The target is a DNA-binding protein from Eubacteriales, possibly a single domain of it: MYNRLLNAMKEKNITITQIANLLGCRVATASDKINGVVDCGFYFDEATKIKNVFFPEYDIEYLFQREKRIA

The starting binder is a nanobody (VHH): QVQLQESGGGLVQAGGSLRLSCAASGNIDYIDFRGWYRQAPGKEREFVAGILSGGIKLYADSVKGRFTISRDNAKNTVYLQMNSLKPEDTAVYYCAVLKKLSESSYDVERYWGQGTQVTVSS

Backbone model:
Amino acid sequence: MYNRLLNAMKEKNITITQIANLLGCRVATASDKINGVVDCGFYFDEATKIKNVFFPEYDIEYLFQREKRIA
Amino acid sequence: QVQLQESGGGLVQAGGSLRLSCAASGNIDYIDFRGWYRQAPGKEREFVAGILSGGIKLYADSVKGRFTISRDNAKNTVYLQMNSLKPEDTAVYYCAVLKKLSESSYDVERYWGQGTQVTVSS
Repeated sequence: MYNRLLNAMKEKNITITQIANLLGCRVATASDKINGVVDCGFYFDEATKIKNVFFPEYDIEYLFQREKRIA
Repeated sequence: QVQLQESGGGLVQAGGSLRLSCAASGNIDYIDFRGWYRQAPGKEREFVAGILSGGIKLYADSVKGRFTISRDNAKNTVYLQMNSLKPEDTAVYYCAVLKKLSESSYDVERYWGQGTQVTVSS
């Protein structure tokens, strides 16, 4: 789960649909990655695009730090 | 080594329109993204609109339906048509370009224009 990304999205009014459009993927795919529904996270090139387009002022390592899921 | 020249800002009454232009020159190979950001006094710079190299257009929710991004690849220019302007749109508008370091690189360089003032009076 990318809690720091979710918080930045709320602050900047960036939607999951906008993330999906940027990455060229389905909205459900982006949602599953962001919310930690799947263990597969963003690839580095995907994270770099998101940071550079929507969150240029954020540090990428901060933005894409994930919380570990508890089984 | 990308040079960005912005134009088209100014003072306009609420409900009015402006068209911003951003011409890119220099080493313009491998540009992945062209877009517009804005910064109002006392606020952080925020995303407004962008266009990917493949033609996909992105808009902030606050401007969707009012602003239209377009490009002229022959002139290496991106445009932002701003309609139905509101006082809340008052800001310095910055053109930005993301350029890949090489064709196969995922590392990018970001270039900013000098900014152009847009002022919307009520």

Residues are numbered sequentially along each chain, without an antibody numbering scheme. All structures and binding effects here are inferred by computation, not observed in experiments.

The site is mostly helical. The binder's CDR2 loop lies against target Q18, N21 and L22, and CDR3 against target D45 and N52. Binder F33 in CDR1 and the framework residues Y37 and F47 gather around target V53, with target F54 and P56 alongside. Each design makes substitutions in the template, the best binder so far, and is compared with it.

## Design 1: D107F+V108H

In CDR3, D107 has no steady contact and V108 packs against target N52. Should D107F+V108H be considered a downgrade?

Result: No, it is predicted to be essentially a lateral move, and the template stays. F107 finds no lasting partner and H108 only grazes N52, which suggests that valine's packing there contributes little.

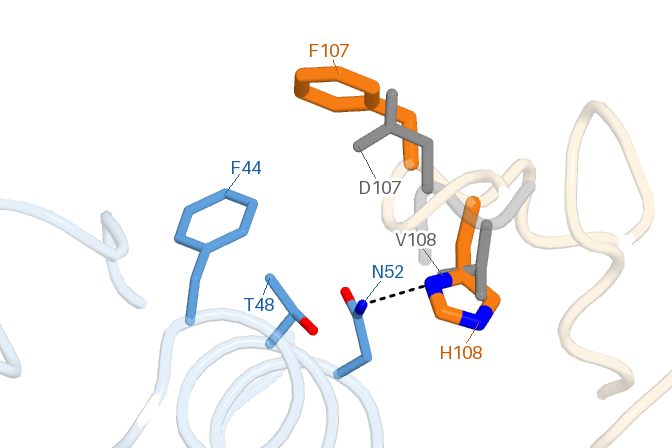
D107F+V108H near target F44, T48 and N52, with old side chains gray, new ones orange and target residues blue. Here and below, any dashes link polar atoms that lie close in one sampled model; the text follows the consensus of the predictions, so the two can differ.

## Design 2: L52P+Y59L+L98Y+Y106F

In CDR2, L52 rests on target L22, and Y59 makes a backbone hydrogen bond to target Q18. In CDR3, L98 meets target N52 and Y106 meets target D45. Is substituting all four worth pursuing?

Result: No, the variant is predicted to bind worse, and it cannot be placed reliably on the target. Proline may distort CDR2, but any of the four could contribute.

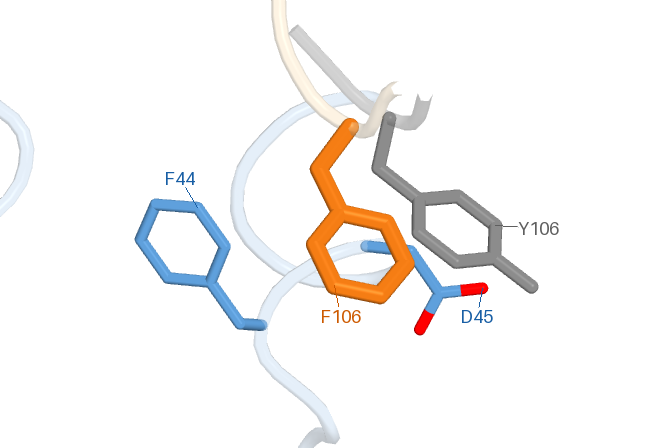
Y106F near target F44 and D45.

## Design 3: L52S+V108Q

Binder L52 and V108 pack against target L22 and N52, respectively. What does L52S+V108Q do to binding?

Result: It greatly weakens predicted binding, leaving no dependable pose. Serine is probably too small and polar to replace a leucine-to-leucine contact, though its effect cannot be separated from that of Q108.

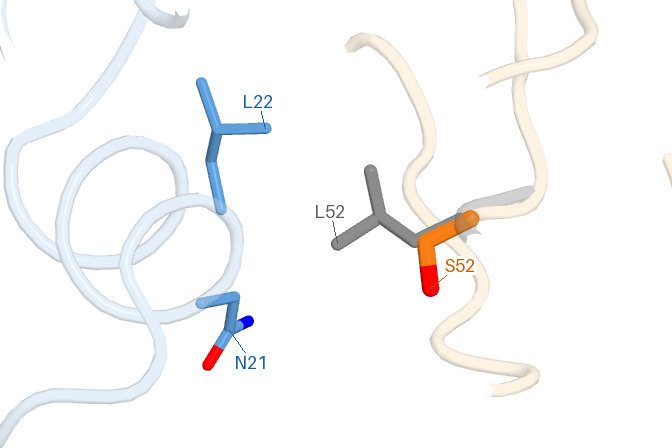
L52S near target N21 and L22, with the variant laid onto the template's pose.

## Design 4: R110W

R110 in CDR3 packs against target N52 and hydrogen-bonds to its backbone. In what direction, if any, would R110W move binding?

Result: Sharply downward in the prediction, with no clear docking arrangement. A broad, rigid indole may not fit where a slender, flexible chain lies.

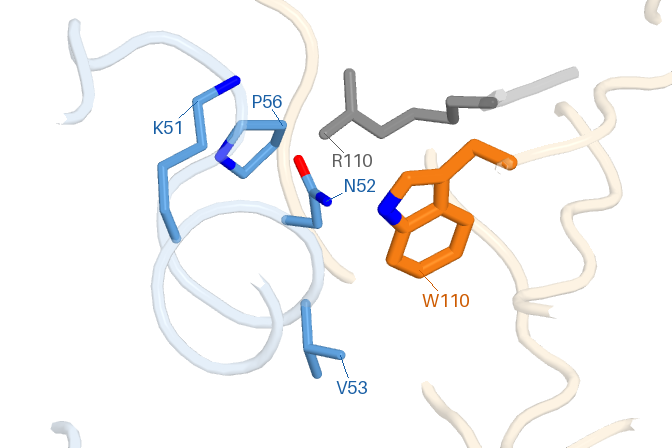
R110W near target K51, N52, V53 and P56.

## Design 5: L52W+D107N

Binder L52 touches target L22, while D107 has no regular partner. Does L52W+D107N weaken or strengthen the grip?

Result: It weakens the predicted grip considerably, and the pose becomes uncertain. Since position 107 accepts a change in design 1, crowding by W52 is the likelier cause.

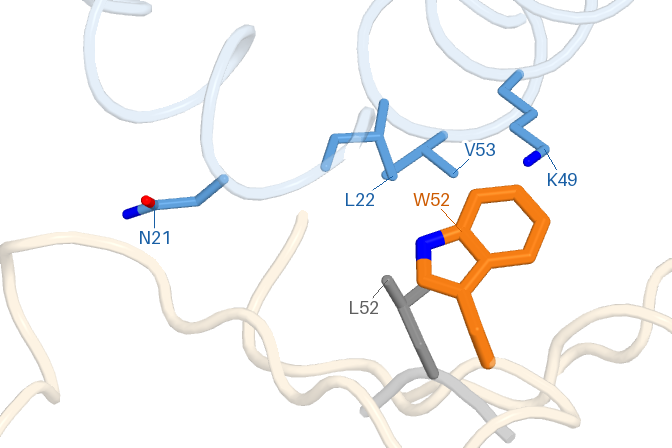
L52W near target N21, L22, K49 and V53.

## Design 6: L98E

Binder L98 sits against target N52, next to the hydrophobic target V53. Is L98E a downgrade from the template?

Result: Yes, a large predicted downgrade, with no trustworthy pose. Burying a carboxylate without a compensating charge is costly, which may be the trouble here.

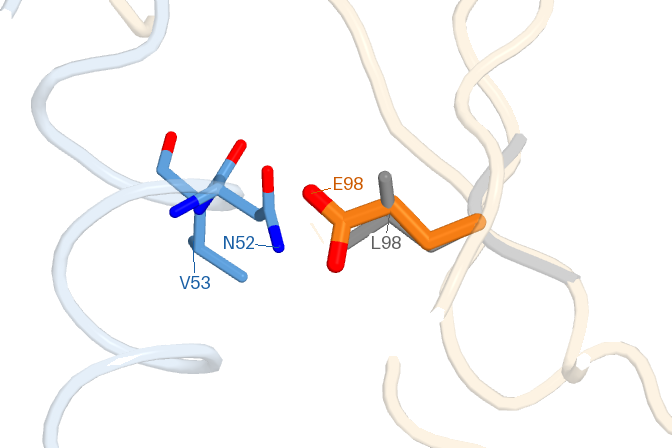
L98E near target N52 and V53, with the variant laid onto the template's pose.

## Design 7: F33Y+I56A+L58V+L98F

F33 packs against target V53 and L98 against target N52. In CDR2, I56 brushes target N21, and L58 covers target N21 and L22. Is this combination worth pursuing for binding?

Result: No, it is expected to bind worse, and its placement is unresolved. Shortening two CDR2 side chains may remove packing, and F98 may fit poorly, but no single substitution can be blamed.

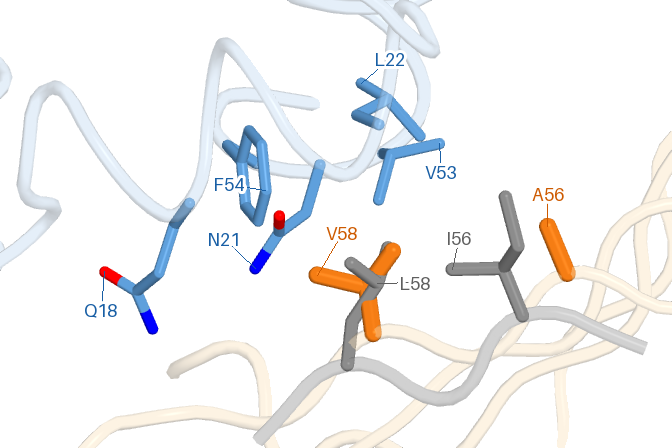
I56A+L58V near target Q18, N21, L22, V53 and F54.

## Design 8: L98Q+Y106H

Binder L98 contacts target N52, and Y106 lies on target D45. What does L98Q+Y106H do to binding?

Result: It weakens computed binding severely, and no convincing complex emerges. Glutamine brings no charge, so lost leucine packing may matter in itself, although the smaller ring of H106 could share the blame.

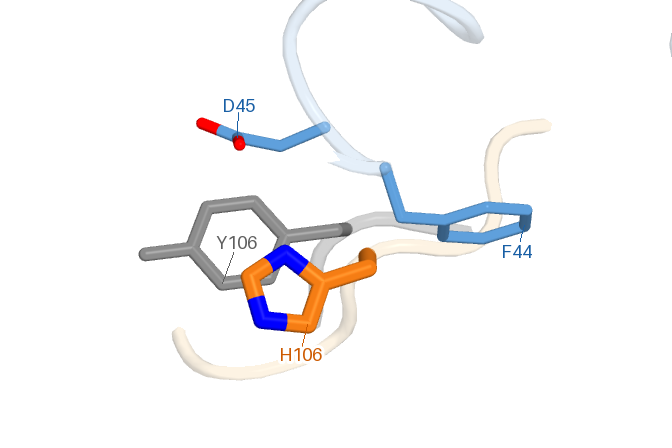
Y106H near target F44 and D45, with the variant laid onto the template's pose.

## Design 9: L98T

The template again offers L98 to target N52. Which way, if any, would L98T move binding?

Result: Far downward, by prediction, with the pose in doubt. Threonine is shorter and branches close to the backbone, so it probably cannot fill leucine's space.

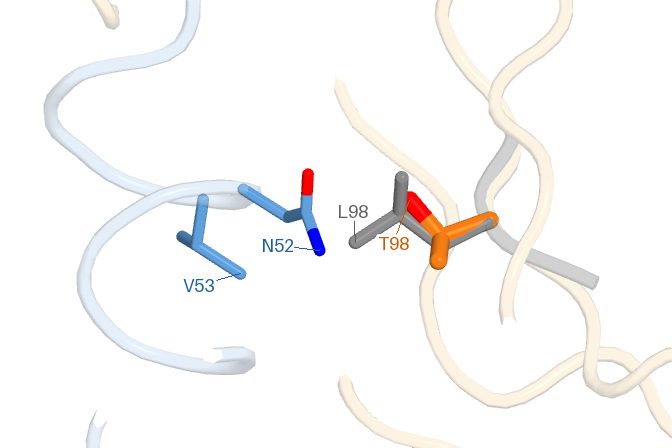
L98T near target N52 and V53, with the variant laid onto the template's pose.

## Design 10: L52F+L58M+Y106L+V108L

Binder L52 and L58 share target L22, and L58 also reaches target N21. Y106 meets target D45, and V108 meets target N52. Do these four substitutions weaken or strengthen the grip?

Result: They weaken the modelled grip, and the binder has no well-defined position. All the new residues are hydrophobic, which suggests that shape matters as well.

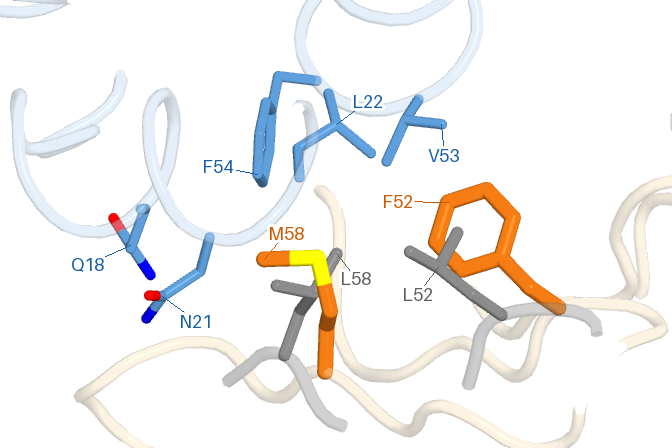
L52F+L58M near target Q18, N21, L22, V53 and F54.

## Design 11: L98M

Methionine is close in size to L98, which packs against target N52. Should L98M count as a downgrade?

Result: Yes, a steep one in the prediction, with no reliable pose. Even a similar nonpolar chain does not stand in, so the site seems to depend on leucine's branched shape.

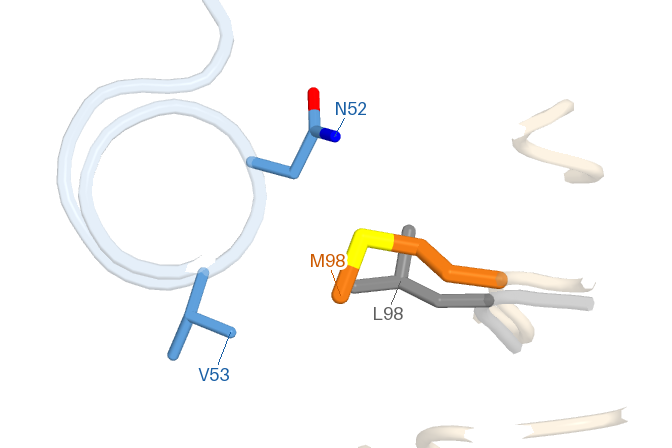
L98M near target N52 and V53.

## Design 12: L98Y

Here an aromatic ring replaces the leucine facing target N52. Is L98Y worth pursuing?

Result: No, it is predicted to bind worse, and its docking is uncertain. The loss is milder than with the other single substitutions here, perhaps because the ring preserves some packing.

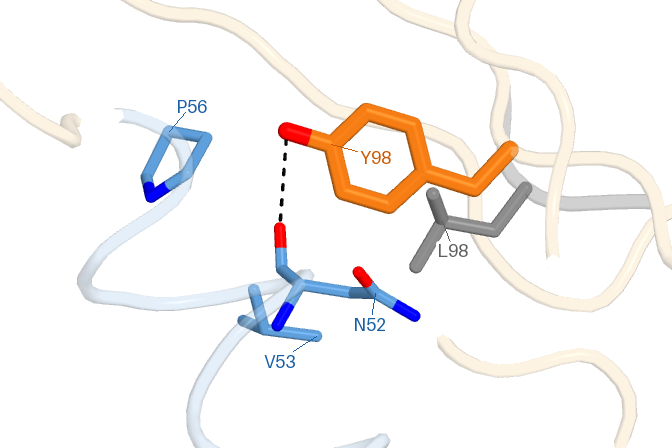
L98Y near target N52, V53 and P56.

## Design 13: F33Y

F33 in CDR1 lies against target V53. What does F33Y, which adds only a hydroxyl, do to binding?

Result: It strengthens predicted binding, and this design becomes the template. Y33 keeps the V53 contact. Binder V108 gains packing on target T48 and binder W112 on target P56, while R110 loses its hydrogen bond to the target N52 backbone. The hydroxyl has no evident partner, so the benefit may come from a small reseating of the binder.

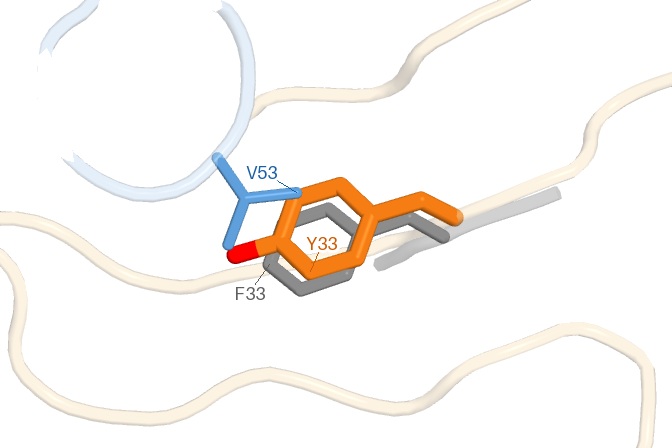
F33Y beside target V53.

## Design 14: K100R+R110M

K100 in CDR3 has no steady contact. R110 now hydrogen-bonds to target N52 and packs against target P56, but sits near the positively charged target K51. In what direction would K100R+R110M move binding?

Result: Upward in the prediction, and both substitutions join Y33 in the template. R100 stays unengaged, and M110 only skims target N52 and V53. Removing the repulsion with K51 while keeping a flexible chain is a plausible reason, though neither substitution is tested alone.

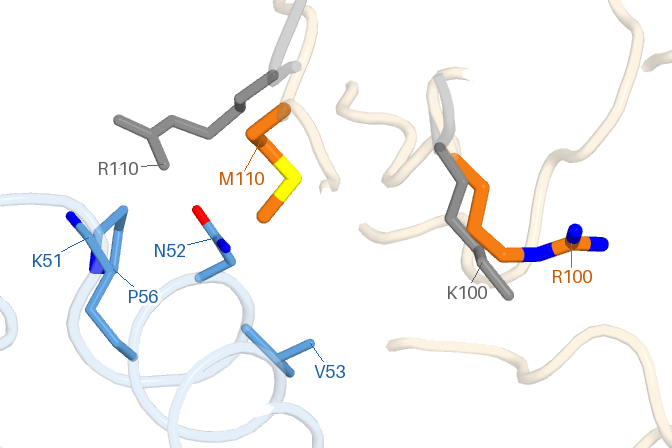
K100R+R110M near target K51, N52, V53 and P56.

## Design 15: D32E

D32 in CDR1 makes no lasting contact with the target. Does lengthening it through D32E weaken or strengthen the grip?

Result: Neither; the predicted grip is essentially unchanged, and the template stays. E32 forms a salt bridge with target K49. Binder R45 packs and forms a salt bridge with target E57, binder E44 no longer sits close to that like charge, and Y37 gains packing on target P56. These contacts do not explain the flat outcome, although exposed salt bridges often add little.

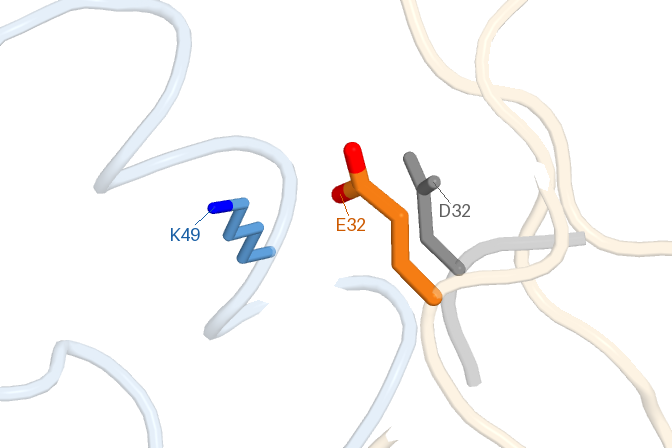
D32E beside target K49.

## Design 16: I56V+M110I

Binder I56 lightly touches target N21, and M110 lightly touches target N52 and V53. Is I56V+M110I a downgrade?

Result: Yes, a predicted downgrade. V56 still grazes N21, and I110 packs more fully against N52, so the contacts offer no clear explanation. Isoleucine's stiffer, branched chain may suit position 110 less well.

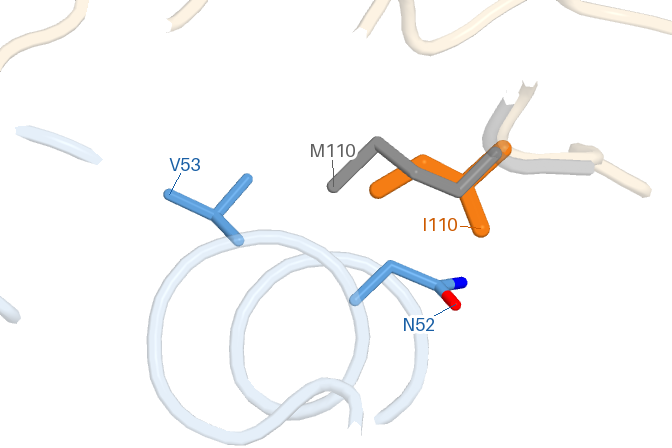
M110I near target N52 and V53.

## Design 17: D32E+K57T+L101Y+V108S

D32, K57 in CDR2 and L101 in CDR3 have no steady contacts, while V108 packs against target T48. Is this set worth pursuing for binding?

Result: Yes, it is predicted to bind better, and all four substitutions enter the template. E32 brushes target K49, S108 brushes target T48, K49 and N52, and T57 and Y101 remain unengaged. Binder Y37 gains packing on target P56, while L58 loses target N21. Binder E44 and R45 pack against target E57, and E44's charge clash with it disappears.

D32E alone is neutral, so the gain probably involves the other substitutions, perhaps through loop shape or the binder's seating.

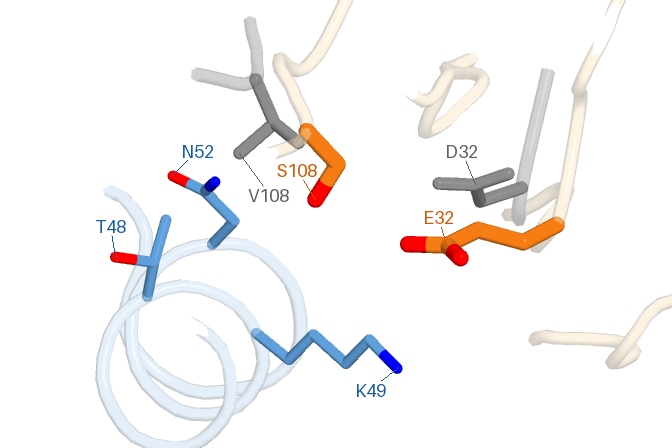
D32E+V108S near target T48, K49 and N52.

## Design 18: L52Y+Y106F

Binder L52 still rests on target L22, and Y106 on target D45. What does L52Y+Y106F do to binding?

Result: It weakens predicted binding greatly. Y52 reaches target K49 as well as L22, but F106 hardly meets D45. Binder E44 and R45 lose their packing on target E57, E44 approaches the like-charged target E11, and binder L58 loses target F54. The larger Y52 may push the binder out of place, and the missing hydroxyl at 106 may also matter.

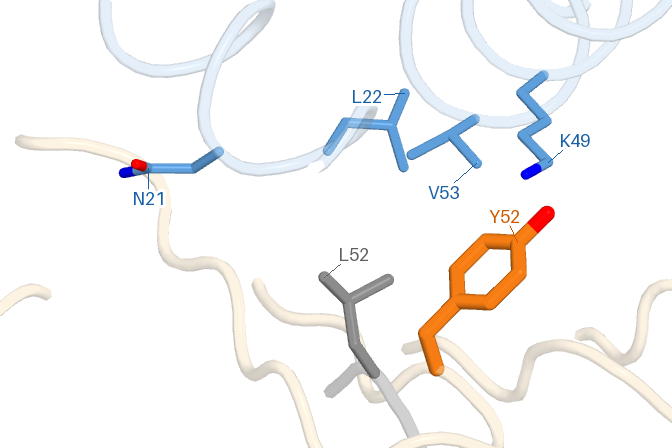
L52Y near target N21, L22, K49 and V53.

## Design 19: Y33F+T57I+S108V+M110R

Y33 packs against target V53, and M110 now against target N52. T57 has no steady partner, and S108 skims target T48, K49 and N52. Where would these four substitutions move binding?

Result: Steeply downward in the prediction, with no credible pose. Three restore starting residues, so the loss fits the earlier gains, though T57I may contribute too.

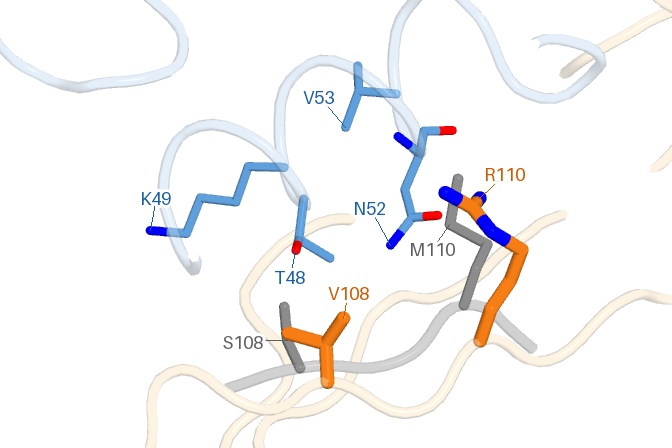
S108V+M110R near target T48, K49, N52 and V53, with the variant laid onto the template's pose.

## What this target wants

The best binder is design 17, which carries D32E+F33Y+K57T+K100R+L101Y+V108S+R110M: QVQLQESGGGLVQAGGSLRLSCAASGNIDYIEYRGWYRQAPGKEREFVAGILSGGITLYADSVKGRFTISRDNAKNTVYLQMNSLKPEDTAVYYCAVLKRYSESSYDSEMYWGQGTQVTVSS

It is predicted to bind far better than the starting nanobody, with moderate confidence in the modelled interface.

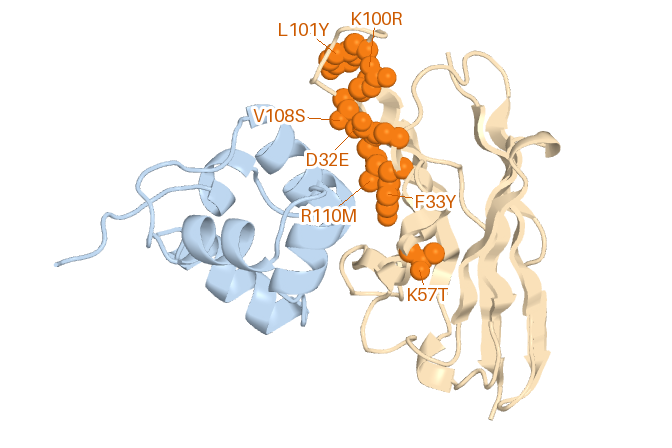
The final complex, with the target pale blue, the binder pale orange and side chains that differ from the start as orange spheres.

The predictions favor aromatic binder residues around target V53, F54 and P56. Tyrosine is preferred to phenylalanine at 33, and the untested framework residues Y37, F47 and W112 complete the patch, with Y37 hydrogen-bonding to the V53 backbone. Binder E44 and R45 meet target E57 at the edge.

Against target N52, the predictions favor leucine at binder 98, where every replacement tried loses ground, and a flexible, uncharged methionine at 110. They also favor keeping binder L52 and L58 on target L22, the backbone bond from Y59 to target Q18, and Y106 on target D45, although these positions are only changed in combinations. Binder 32, 107 and 108 appear more tolerant, and a small serine at 108 is part of the best design.

The predictions argue against replacing L98, changing the size of the side chain at binder 52, putting a bulky ring at 110, and probably placing a positive charge near target K51. An added contact or salt bridge does not by itself mean better predicted binding.